# Fitting a helical minibinder to a glutaredoxin

The starting design is a helical minibinder of 90 residues with no reliably predicted position on its target, a glutaredoxin from Gammaproteobacteria.

Target sequence: MTKIEIYSKSYCPYCKRAKATLTRLGLDFEEFEITDSEKLTKEMQQRSGRKTVPQIFINSQHIGGGDDFHHALNSGSLADLIGDHV

Starting design: SEVERRVIRRVSRIQERLAKKAAREAFSPKEIDRKFIRALRRAAKSFSKSEKRALAKLLREQAADMEEKHPDMRRLLRELAEEIEKEANQ

All structures and effects here come from computer prediction, and none has been measured. Each round makes substitutions in the baseline, the best binder so far. Residues belong to the binder unless labelled as the target's.

## The three helices

Round 1 substitutes E to R at position 61, in helix 3, where no contacts can yet be assigned. Predicted affinity is essentially unchanged. The binder's placement remains uncertain, and the starting design stays the baseline.

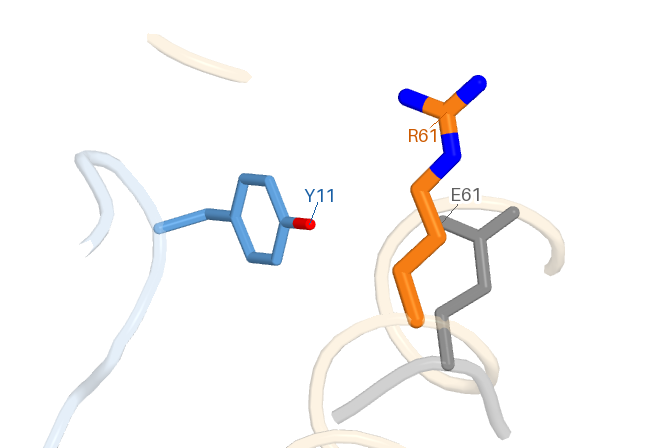
E to R at position 61 near target Y11, with the old side chain gray, the new one orange and target residues blue. Each close-up shows one of several predicted models, with close polar atoms joined by dashes; the discussion ignores those that don't recur across predictions.

Round 2 combines E to R at position 61 with R to E at position 24 (helix 1) and I to A at position 32 (helix 2), again without established contacts. Predicted affinity rises, and all three carry forward. R61 now rests on target Y11, E24 grazes target R24, and the A32 backbone hydrogen-bonds to target R17. R61 was insufficient alone, but the individual contributions cannot be separated.

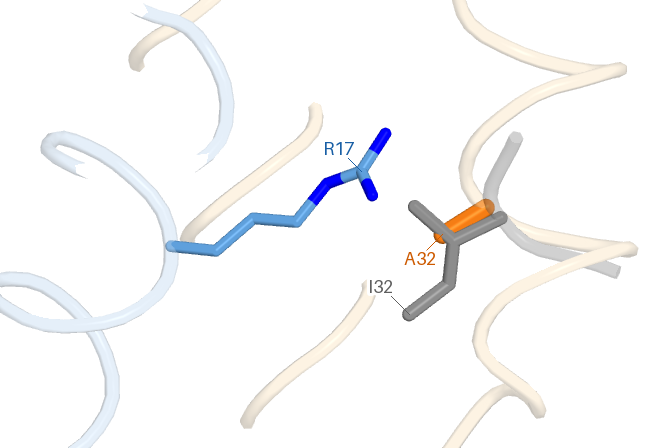
I to A at position 32, beside target R17.

Round 3 substitutes L to Y at position 58, where helix 3 lies against target Y11. Predicted affinity falls sharply. The binder loses its defined placement, perhaps because the ring cannot fit where leucine does.

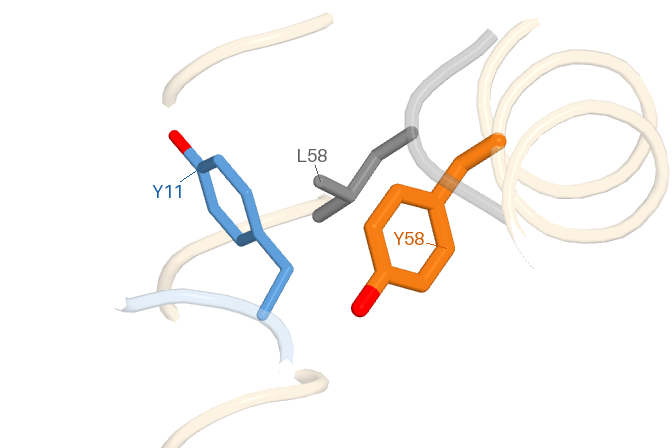
L to Y at position 58, beside target Y11.

Round 4 makes four substitutions: K to I at position 20, A to V at 23, F to L at 27 and P to Y at 71. In helix 1, K20 brushes target A20, while A23 touches target A20 and R24 and makes a backbone hydrogen bond to the latter. Loop residue F27 and helix 4 residue P71 have no consistent contacts.

The predicted gain is large, and this becomes the baseline. V23 covers target A20, T21 and R24, while the other three remain peripheral. Elsewhere, D65 gains a backbone hydrogen bond with target V53 and M66 meets target P13, though Q15 leaves target K16. Fuller packing by valine may help, but so may changes to the fold.

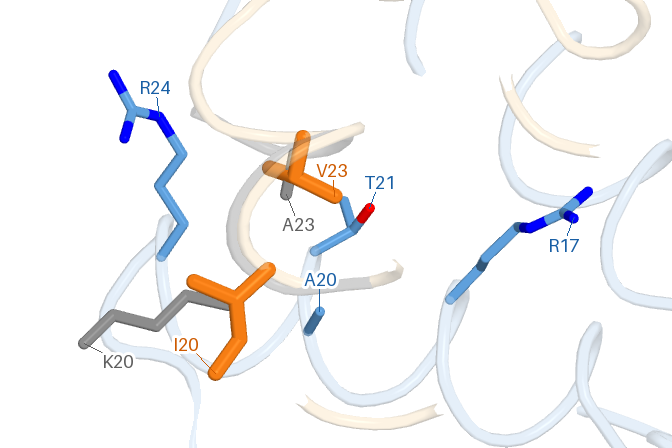
A to V at position 23 and K to I at 20, with target R17, A20, T21 and R24.

## Around target Y11 and Y14

Round 5 substitutes D to A at position 33, L to G at 58 and R to M at 61. D33, in helix 2, hydrogen-bonds to target Y14 and forms a salt bridge with target R17; the other two touch target Y11. Predicted affinity is much lower. No dependable complex emerges, plausibly because contacts with both tyrosines suffer and glycine destabilizes helix 3.

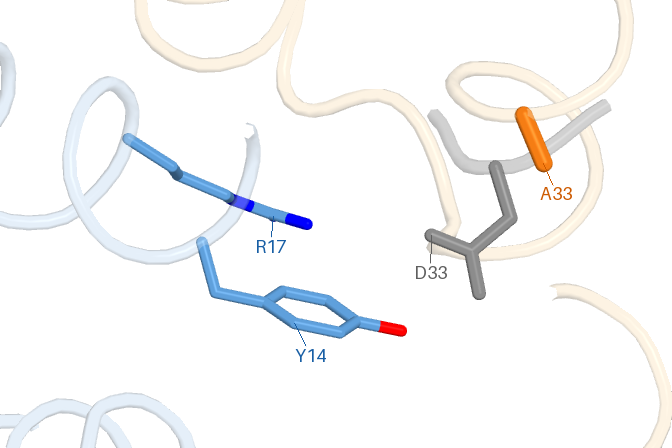
D to A at position 33, with target Y14 and R17.

Round 6 substitutes D to Q at position 65. This helix 3 aspartate forms a salt bridge with target K9, hydrogen-bonds to target Y11 and pairs backbones with target V53. A large predicted loss follows. Glutamine keeps none of these bonds and only skims target K9 and T52. The short, charged side chain probably holds the backbone in place for pairing.

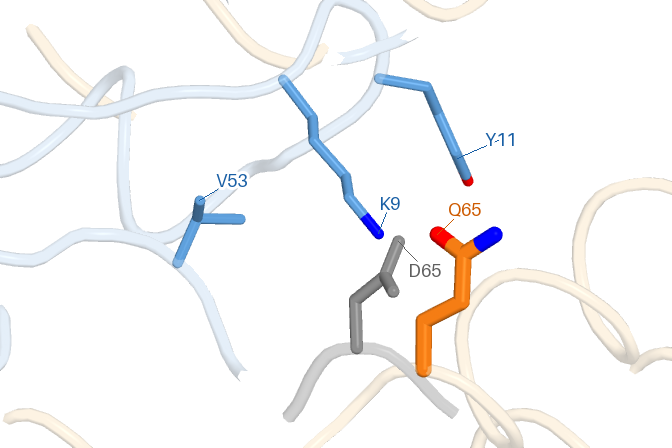
D to Q at position 65, with target K9, Y11 and V53.

## Helix 1 beside target P13

Round 7 substitutes Q to L at position 15, which contacts target Y11 and P13. Predicted affinity is higher, and leucine joins the baseline. It keeps both contacts and adds target C12 and K16, while S12 settles against target S10 and E16 against target K16. Leucine appears to fit this patch more completely.

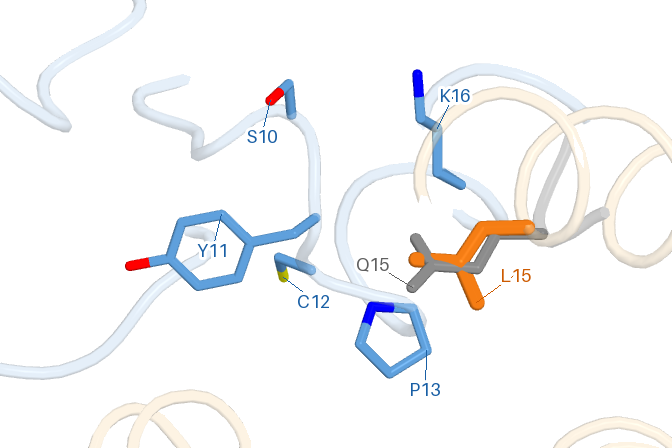
Q to L at position 15, with target Y11, C12, P13 and K16.

Round 8 substitutes L to R at position 15, within that same patch. Predicted affinity falls steeply. The binder can no longer be placed with confidence, possibly because a long, positive side chain is crowded here and repelled by target K16.

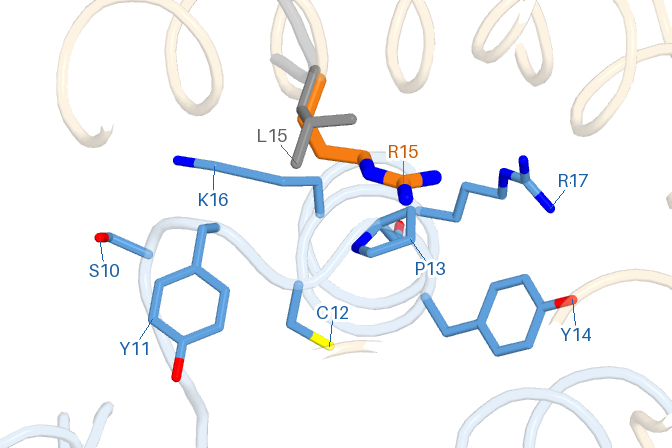
L to R at position 15, overlaid on the earlier design's pose, with target Y11, C12, P13 and K16.

## Target R17 and the loop after helix 3

Round 9 substitutes V to A at position 23, D to I at 33, F to E at 36 and E to L at 67. V23 and D33 hold the target helix, and F36 covers target P13. Loop residue E67 pairs with target R50 and touches target T52, close to the like charges of target D67 and D68. The predicted loss is large. No clear binding position survives, probably because packing and salt bridges are disrupted together.

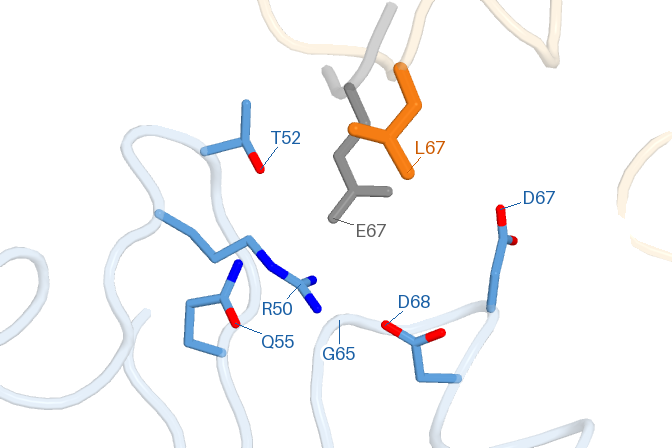
E to L at position 67, with target R50, T52, D67 and D68.

Round 10 substitutes A to G at position 19, A to R at 32, A to G at 64 and H to R at 70. A19 meets target K16 and R17, A32 holds target R17, A64 grazes target T52, and H70 lies against target Y14 and D67. Predicted affinity is far lower. R70 gains a salt bridge to target D67, but R32 puts positive charge beside target R17, which loses its bridge to D33. Repulsion and glycine's flexibility may both contribute.

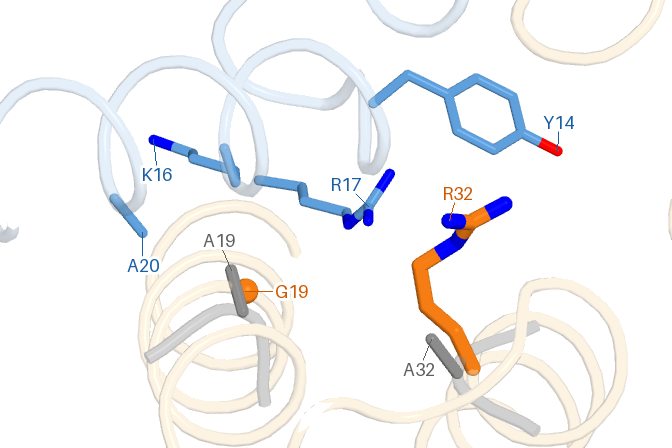
A to G at position 19 and A to R at 32, with target Y14, K16, R17 and A20.

Round 11 substitutes V to A at position 23, A to I at 32 and K to I at 69. V23 spans target A20, T21 and R24, A32 holds target R17, and K69 bridges target D67 and D68. Predicted affinity falls a long way. A23 covers less surface, I32 lacks the backbone hydrogen bond, and I69 has no lasting contact. D33 also loses its salt bridge, so several causes are plausible.

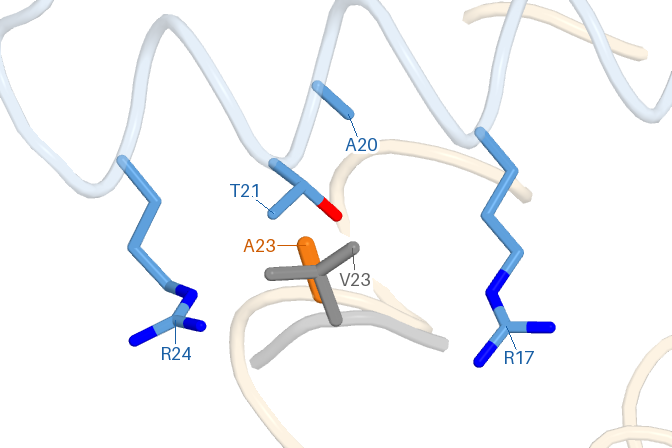
V to A at position 23, with target R17, A20, T21 and R24.

Round 12 substitutes E to D at position 16, A to D at 32 and M to Q at 66. E16 touches target K16, A32 holds target R17, and M66 covers target P13 and Y14. The result is a large predicted loss. The new aspartates form salt bridges with target K16 and R17, but Q66 leaves target P13, D33 loses its bridge, and D65 loses its backbone pairing. The added charge pairs apparently cannot compensate.

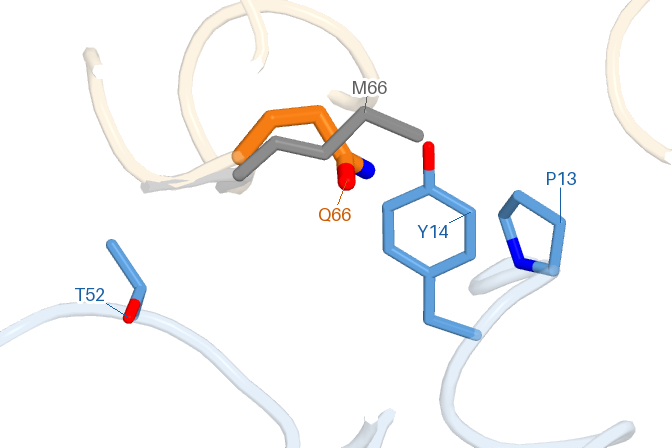
M to Q at position 66, with target P13, Y14 and T52.

## The target loops at T52 and S10

Round 13 substitutes A to D at position 64, a helix 3 site in only glancing contact with target T52. Predicted affinity holds roughly level, so the baseline keeps alanine. Aspartate's contact is equally faint, suggesting that this side chain adds little to the interface.

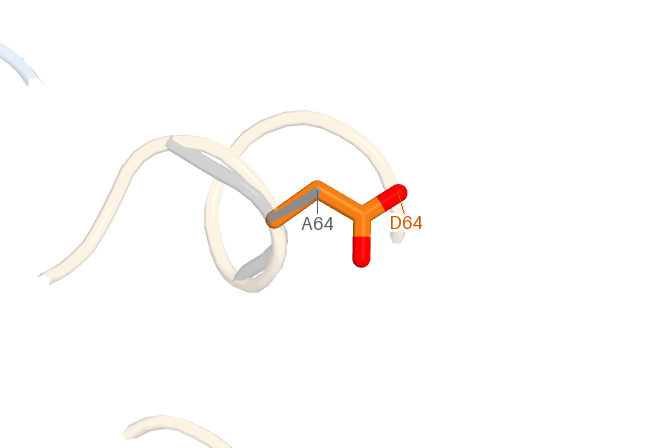
A to D at position 64, with no target residue near enough to draw.

Round 14 substitutes S to D at position 12, F to L at 36, E to L at 67 and K to R at 69. S12 hydrogen-bonds to target K16 and the backbone of target S10, and F36 covers target P13. E67 pairs with target R50, and K69 with target D67 and D68. Predicted affinity is much lower. L36 and R69 keep their partners, but D12 trades serine's contacts for a salt bridge to target K16, and L67 loses target R50. Those lost polar contacts may explain the fall.

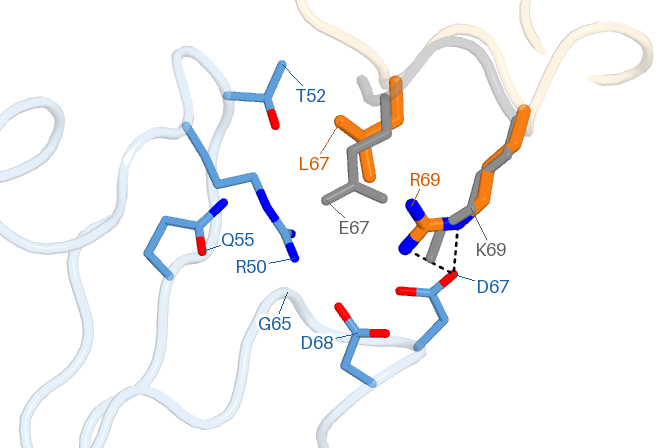
E to L at position 67 and K to R at 69, with target R50, T52, D67 and D68.

Round 15 substitutes S to T at position 12, D to E at 33 and E to D at 67. The original residues engage target S10 and K16, Y14 and R17, and R50 and T52, respectively. Predicted affinity falls heavily. T12 loses the hydrogen bonds, E33 the salt bridge, and binder D67 the contact with target T52. Side-chain geometry seems to matter even when chemistry is conserved.

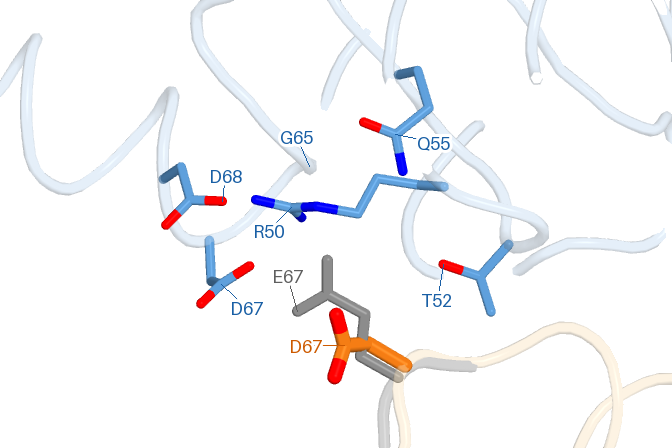
E to D at position 67, with target R50, T52, D67 and D68.

Round 16 substitutes L to N at position 15, S to A at 50, K to R at 57 and Q to M at 62. L15 fills the patch around target P13. In helix 3, Q62 hydrogen-bonds to the backbone of target Y11, while S50 and K57 lack regular contacts. Predicted affinity is about the same, and the baseline stands. M62 keeps only packing against target Y11. N15 still touches target P13 and K16 and hydrogen-bonds to the backbone of target S10, Y11 and C12, which may replace some of leucine's packing.

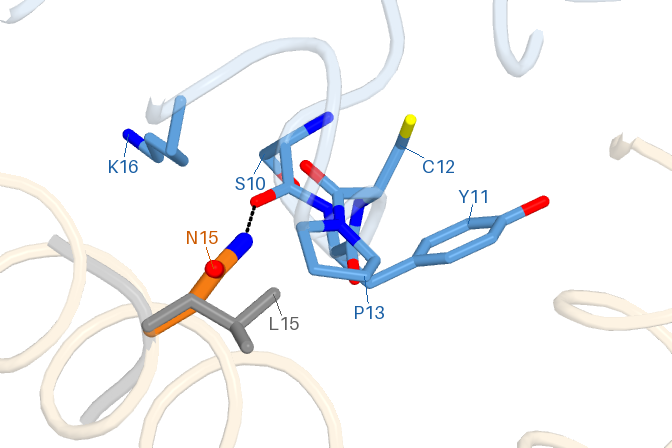
L to N at position 15, with target S10, Y11, C12, P13 and K16.

## The whole interface

The best design comes from round 7 and includes the substitutions from rounds 2 and 4. Its interface is confidently modelled, and its predicted affinity is far higher than the starting design's.

Final design: SEVERRVIRRVSRILERLAIKAVEEALSPKEADRKFIRALRRAAKSFSKSEKRALAKLLRRQAADMEEKHYDMRRLLRELAEEIEKEANQ

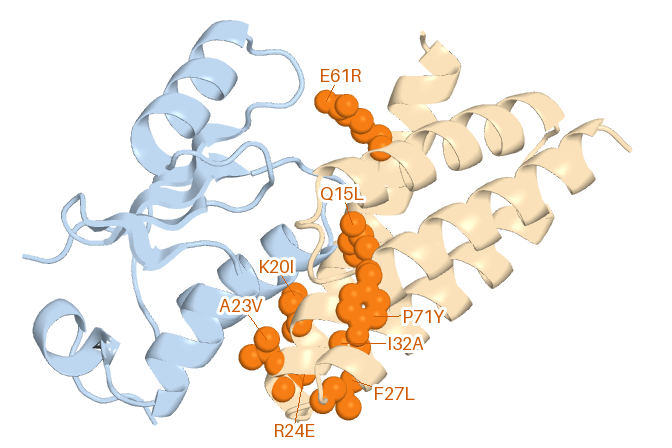
The final complex, with the target pale blue, the binder pale orange and side chains that differ from the start as orange spheres.

The predictions favor close packing around target Y11, P13 and Y14, bordered by well-placed polar groups. Single substitutions support leucine at position 58, aspartate at 65 and leucine at 15, although asparagine at 15 is tolerated in combination.

Evidence from grouped substitutions is less direct. It favors serine at 12, alanine at 19 and 32, valine at 23, and nonpolar side chains at 36 and 66. It also supports D33 facing target R17, E67 facing target R50, and K69 facing target D67 and D68.

The predictions disfavor arginine at 15, tyrosine at 58 and glutamine at 65, and more tentatively glycine in the contacting helices, larger residues at 32, and new salt bridges gained at the cost of existing contacts.